# Reading the interface of a minibinder and a RelA/SpoT domain

The target is a RelA/SpoT domain protein from Coriobacteriales: MTECQTNDIRRMPGTASHAVPGIAPEVTPGPVPGAAPSPEAYYGERYATLLAARQQMDDLIEEFSRSRSDSDDLKPVVYHTSRVKSPASLMEKIARKGSCGTTFDDALSVGINDIVGLRVNCAFVDDVYATAAWVRSRDEVEVLNEKDYIAHPKPNGYRSLHLIVRLHRGAAALLPAVEIQLRTIATDFWATLEHKIKYKKTIENPELMQAELKRCADEIAAVDLSMQAIRNVIRDAG

The starting design is a 77-residue minibinder: MEEKAREYAAFLKRFIERNGSGASKNLIRNFIAWLKNAADRYLNSDDSEEFYFAGEDGEFLRADIEFFRHLFEFLEQ

The target's site combines strands, including V78 to V84 and G117 to R119, with a helical surface carrying nonpolar residues such as I185, F189, L193 and I220. Positive charges come from target R83, K85, R119 and K196, among others. Binder helix 2 lies along the helical surface, helices 1 and 4 touch both regions, and the loop before helix 4 meets a charged patch.

All structures and binding effects here come from computed models of the complex, not from measurements. Each mutant is made from, and compared with, the best design so far, called the reference. Substitutions are always in the binder.

## 1. K4A and E56D

Tighter or looser binding after K4A and E56D?

Prediction: Neither, really. In helix 1, alanine only grazes target Y79, where K4 rests. In the loop, E56 forms salt bridges with target K85 and R96 and a backbone hydrogen bond to S89, whereas the shorter aspartate finds no lasting partner. The contacts do not explain why these losses cost so little. The starting design remains the reference.

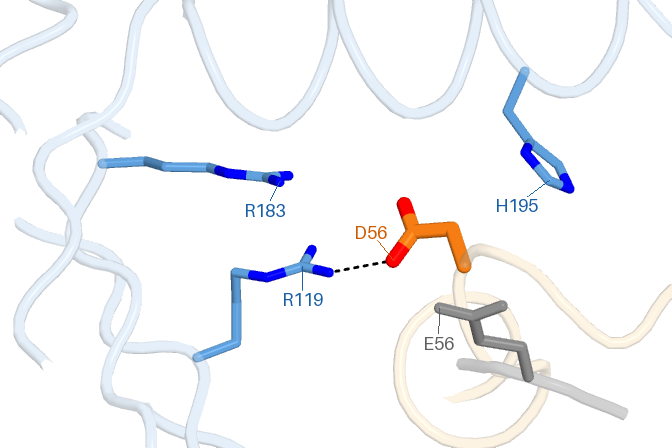
E56D near target R119, R183 and H195, with the old binder laid onto the new pose (old side chain gray, new one orange, target residues blue). Only one of the repeated predictions is pictured each time, with dashes for its possible hydrogen bonds; the discussion ignores those that don't recur across predictions.

## 2. A39F and F51Y

Which label fits A39F with F51Y: beneficial, detrimental, or neutral?

Prediction: Beneficial. Position 39 in helix 2 touches target F189 before and after, but now offers an aromatic ring in place of a methyl group. In helix 3, Y51 settles against target Y199, where F51 has no stable contact. Added packing at either position could account for the gain. Both substitutions enter the reference.

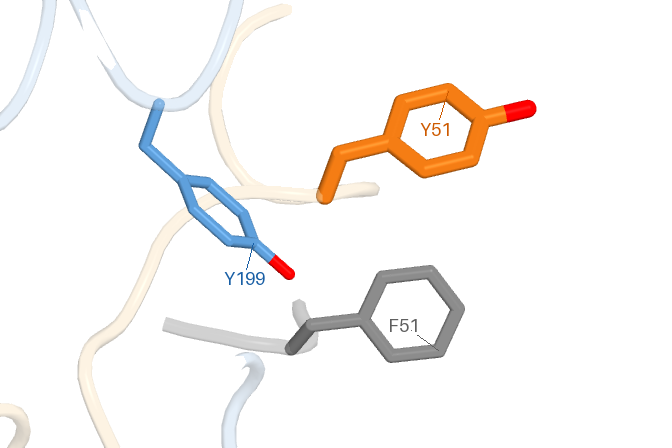
F51Y beside target Y199, with the old binder laid onto the new pose.

## 3. F53M and F68Y

Consider F53M with F68Y. Does the pair raise, lower, or preserve binding?

Prediction: Preserves it. Position 53 in helix 3 has no regular partner in either form. In helix 4, Y68 stays against target F189, reaches T192, and adds hydrogen bonds to D188 and the nearby backbone. Those bonds may only repay the cost of taking a hydroxyl out of water. Neither substitution is kept.

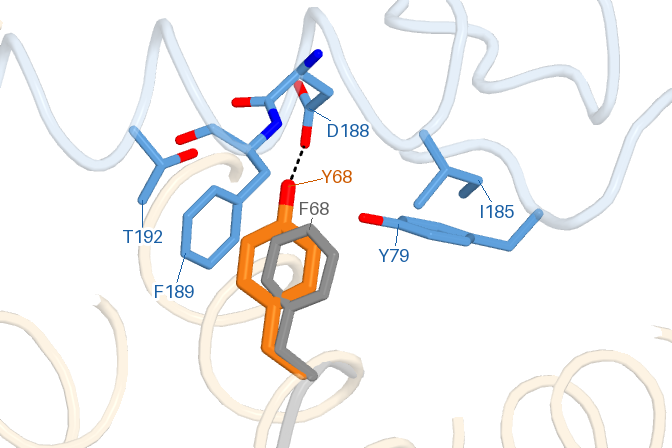
F68Y among target Y79, I185, D188, F189 and T192.

## 4. R41K and L43F

Is binding tighter or looser with R41K and L43F?

Prediction: Much the same. Both lie in helix 2, where position 41 stays clear of the target. L43 nestles among target F189, T192, L193 and K196, and phenylalanine retains these neighbors except F189. The patch seems to accept another large nonpolar side chain without rewarding it. The reference stands.

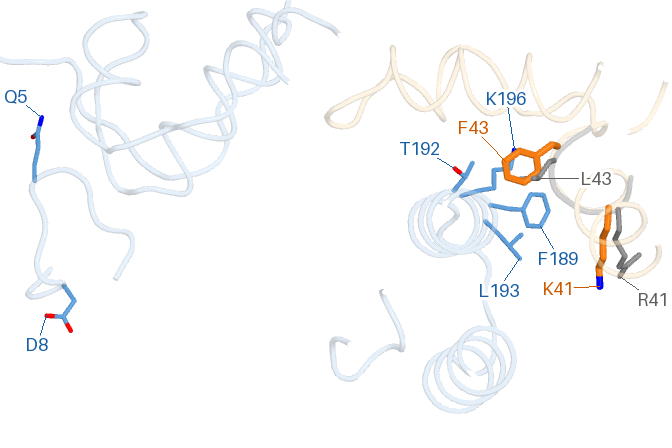
L43F and R41K, with target Q5, D8, F189, T192, L193 and K196.

## 5. F11V and L43D

Beneficial, detrimental, or neutral: which describes F11V with L43D?

Prediction: Strongly detrimental. Aspartate at 43 gives up leucine's packing and merely brushes target K196. In helix 1, the smaller V11 keeps target L74 but loses F124, while binder F15 comes away from target M227 and I230. A charge facing a nonpolar patch and a shrunken helix 1 contact are both plausible causes. Both substitutions are dropped.

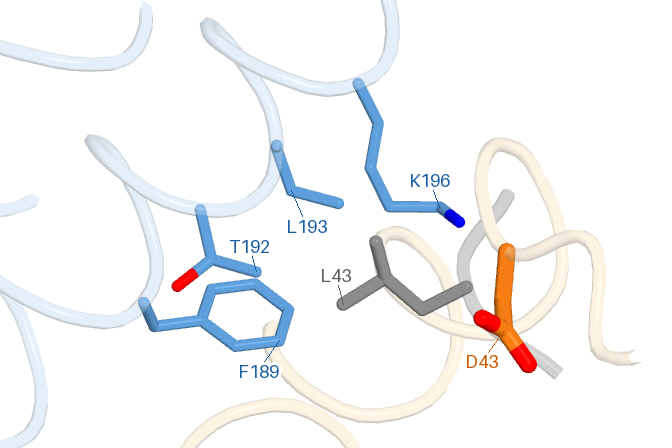
L43D with target F189, T192, L193 and K196.

## 6. A38L

Does A38L raise, lower, or preserve binding to the target?

Prediction: Raises it. In helix 2, alanine touches target F189 and L193, while leucine touches only F189. The additions appear elsewhere: binder W34, L35 and I65 pick up target E219, I220 and T192, respectively, although binder Y51 leaves target Y199. The larger side chain may help seat the surrounding helices. A38L joins the reference.

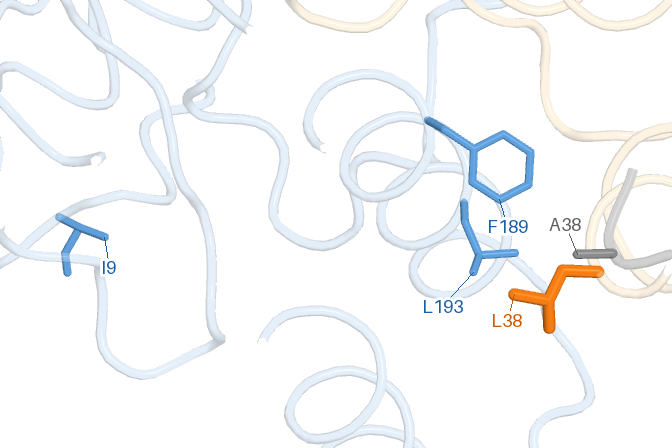
A38L with target I9, F189 and L193.

## 7. Y51F and D64E

Tighter or looser after Y51F and D64E?

Prediction: Neither, really. In helix 4, glutamate preserves D64's salt bridge to target R119 and hydrogen bond to T192, losing the bond to Y79 but gaining a bridge to R183. Position 51 trades target K201 for K196 and Y199. Apparently a longer acid can do a similar job at 64. The reference is unchanged.

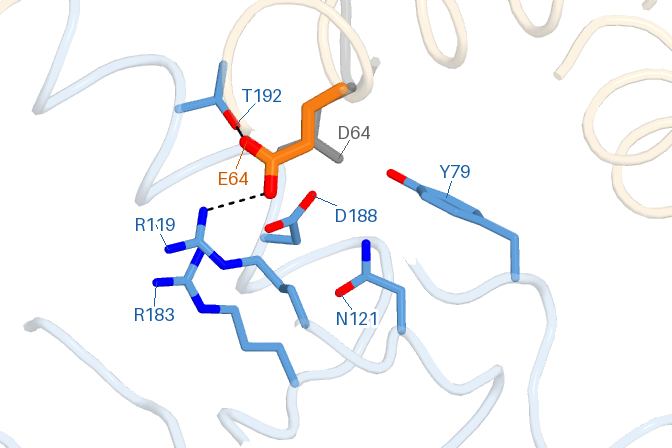
D64E among target Y79, R119, N121, R183, D188 and T192.

## 8. Y52R and D57I

Is Y52R with D57I beneficial, detrimental, or neutral?

Prediction: Detrimental, by a wide margin. In the reference, Y52 in helix 3 has no consistent partner, and loop residue D57 only skims target R119. The mutant cannot be placed reliably on the target, so contacts offer little explanation. Adding a positive charge and removing a negative one near a basic surface may contribute. Neither is carried forward.

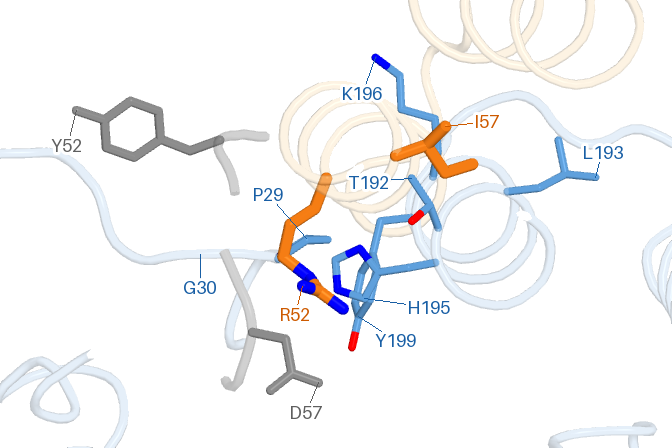
D57I and Y52R laid onto the reference pose, with target residues including T192, H195, K196 and Y199.

## 9. K4H and R14Y

Consider K4H with R14Y. Is binding raised, lowered, or preserved?

Prediction: Preserved. Both sit in helix 1. Histidine keeps lysine's contact with target Y79, removes a positive charge near K75, and hydrogen-bonds to the backbone of V78. Y14 loses arginine's faint contact with target D73. These changes may be minor or may cancel, and the reference stays.

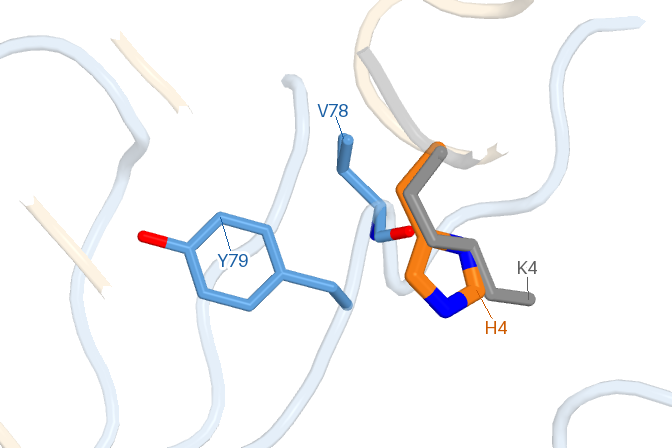
K4H beside target V78 and Y79.

## 10. F39V and F60R

Do F39V and F60R make binding tighter or looser?

Prediction: Much looser. In helix 4, F60 lies across the target strands at T81, S82, R83, L118 and R119. Arginine keeps part of that footprint but brings a positive charge close to target R83 and R119. V39 still touches target F189, though binder F31 and L35 lose target M227 and I220, respectively. Repulsion is a likely factor, and thinner packing may share the blame. The mutant is set aside.

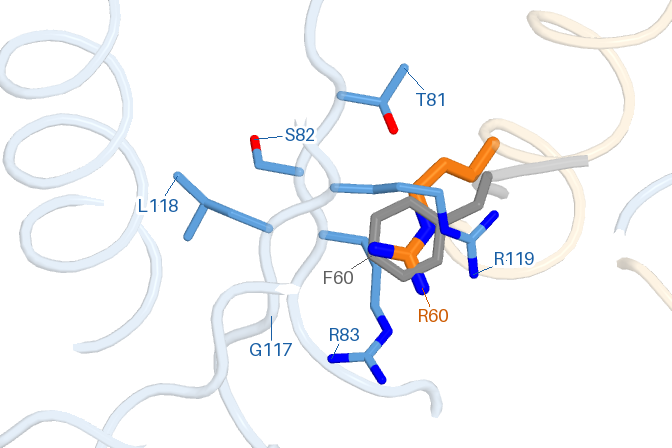
F60R with target T81, S82, R83, G117, L118 and R119.

## 11. G55S

Which label suits G55S: beneficial, detrimental, or neutral?

Prediction: Neutral. The loop glycine makes a backbone hydrogen bond to target S89, while serine has only glancing contact with S89, H195 and Y199. Binder E56 also loses its salt bridge to target K93 but escapes the like charge of D114, perhaps an even trade. The reference keeps glycine.

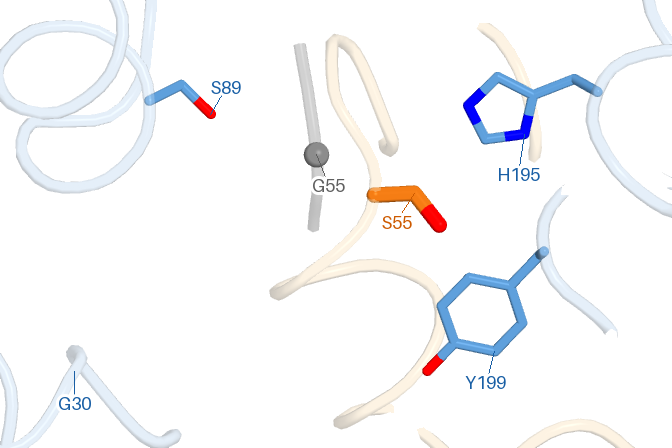
G55S with target G30, S89, H195 and Y199.

## 12. Y42M and A54S

Do Y42M and A54S together raise, lower, or preserve binding?

Prediction: They lower it. In helix 2, Y42 covers target L193 and I197, whereas methionine contacts L193 and K196. In helix 3, S54 meets target Y199, replacing alanine's faint contacts around S89. Binder I65 also loses target T192. Uncovering I197 could explain the decline, but the serine's effect cannot be separated. Neither is kept.

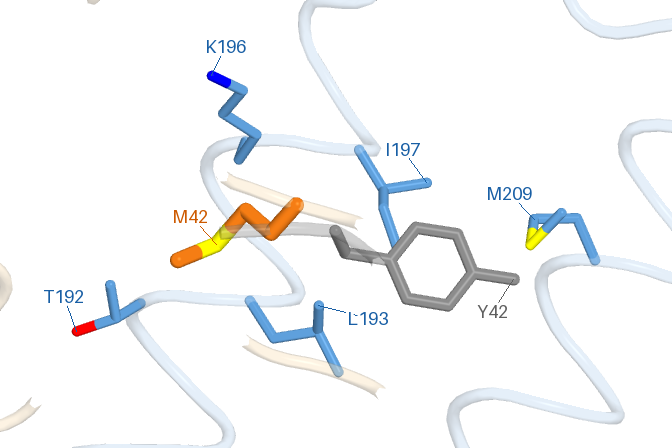
Y42M among target T192, L193, K196, I197 and M209.

## 13. F53A and G55S

Tighter or looser binding after F53A and G55S?

Prediction: Tighter. Alanine gives up F53's contact with target K196, and S55 again lacks the backbone bond to target S89. However, binder S45 now hydrogen-bonds to K196, and binder Y51 both leans on and hydrogen-bonds to target H195. Since G55S alone is neutral on this same reference, F53A makes the difference, at least alongside serine. Removing the ring may let its neighbors settle closer. Both substitutions enter the reference.

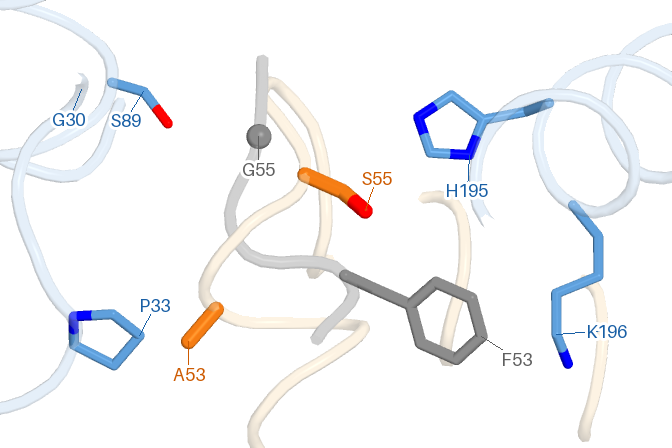
G55S and F53A with target G30, P33, S89, H195 and K196.

## 14. D64L

Would you call D64L beneficial, detrimental, or neutral?

Prediction: Severely detrimental. In this reference, D64 forms a salt bridge with target R119 and hydrogen bonds with Y79 and N121. Leucine has a similar shape but its side chain can make none of these, and the mutant has no trustworthy bound model. With glutamate tolerated in mutant 7, the carboxylate is probably what matters. D64 stays.

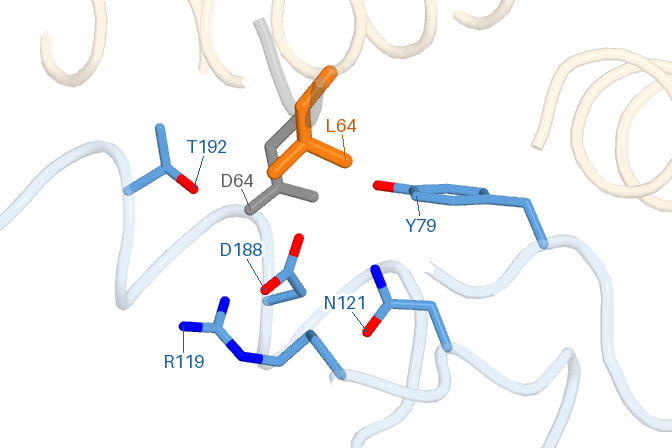
D64L laid onto the reference pose, with target Y79, R119, N121, D188 and T192.

## 15. S45E and D64W

Consider S45E with D64W. Does it raise, lower, or preserve binding?

Prediction: Lowers it sharply. Glutamate replaces the loop serine that bonds to target K196, and a bulky ring replaces the acid paired with target R119. The modelled placement is too uncertain to read new contacts. Losing the carboxylate could be enough, as D64L suggests, though S45E may contribute. The reference holds.

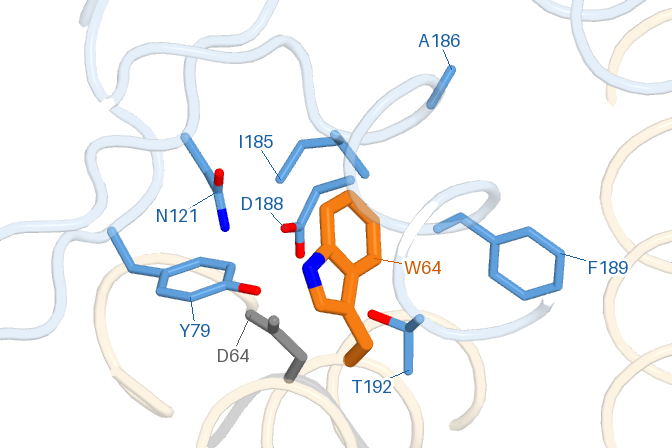
D64W laid onto the reference pose, with target residues including Y79, N121, I185, D188 and F189.

## 16. W34F and Y51F

Is binding tighter or looser with W34F and Y51F?

Prediction: About the same. In helix 2, the smaller ring at 34 keeps target C216 and I220 but loses E219. F51 retains tyrosine's packing against target H195, K196 and Y199 without its hydrogen bond, and binder S55 now bonds to H195. Phenylalanine seems adequate at both positions, but neither substitution is adopted.

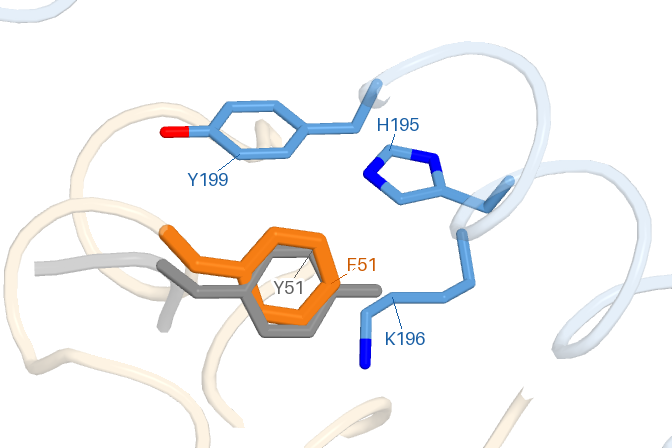
Y51F with target H195, K196 and Y199.

## 17. I28Q and L43R

Beneficial, detrimental, or neutral: where does I28Q with L43R fall?

Prediction: Highly detrimental. Arginine at 43 abandons target F189, T192 and L193 and is left just within reach of K196, another positive residue. Also in helix 2, position 28 has only marginal contact with target I230 either way. The parallel with L43D suggests that 43 needs a nonpolar side chain, although neither charge is tested alone. The mutant is discarded.

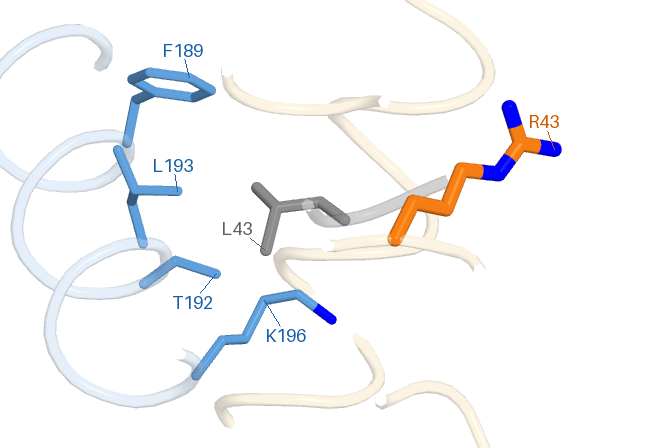
L43R with target F189, T192, L193 and K196.

## 18. Y8F and Y51F

Do Y8F and Y51F raise, lower, or preserve binding?

Prediction: They preserve it. In helix 1, F8 keeps tyrosine's contacts with target L74, V78 and I185 and adds A123. F51 loses target H195 but holds K196 and Y199. Both hydroxyls appear dispensable, and the reference is retained.

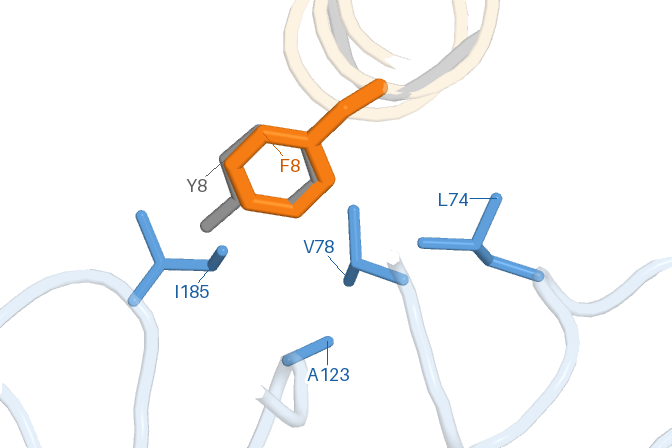
Y8F among target L74, V78, A123 and I185.

## What this target wants

The best design is mutant 13, which carries A38L, A39F, F51Y, F53A and G55S and is predicted to bind far better than the start.

Its sequence is: MEEKAREYAAFLKRFIERNGSGASKNLIRNFIAWLKNLFDRYLNSDDSEEYYAASEDGEFLRADIEFFRHLFEFLEQ

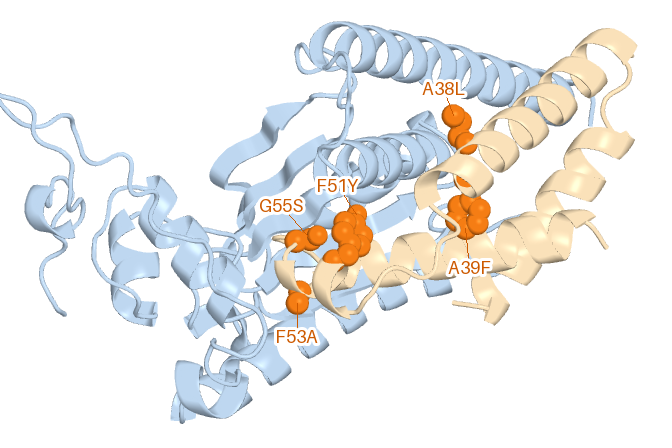
The final complex, with the target pale blue, the binder pale orange, and side chains that differ from the start as orange spheres.

The predictions favor an acid at binder position 64, paired with target R119. Aspartate and glutamate both serve, while leucine alone causes a large predicted loss. Nearby, the best design lays the uncharged ring of F60 across the target strands.

They also favor broad nonpolar cover of target F189, L193 and I197, supplied by binder L38, F39, Y42 and L43. The clearest evidence is leucine over alanine at 38, and position 43 accepts leucine or phenylalanine. Binder positions 8, 34 and 51 tolerate swaps between aromatic rings, while 53 does better as alanine, at least with S55. Extra hydrogen bonds from binder positions 4 and 68 bring no evident computed gain.

Above all, the predictions argue against a nonpolar residue at binder position 64. With less certainty, because these substitutions come in pairs, they also disfavor a charge at 43, arginine at 60, losing the ring at 11 or 42, and making the stretch from 52 to 57 more positive.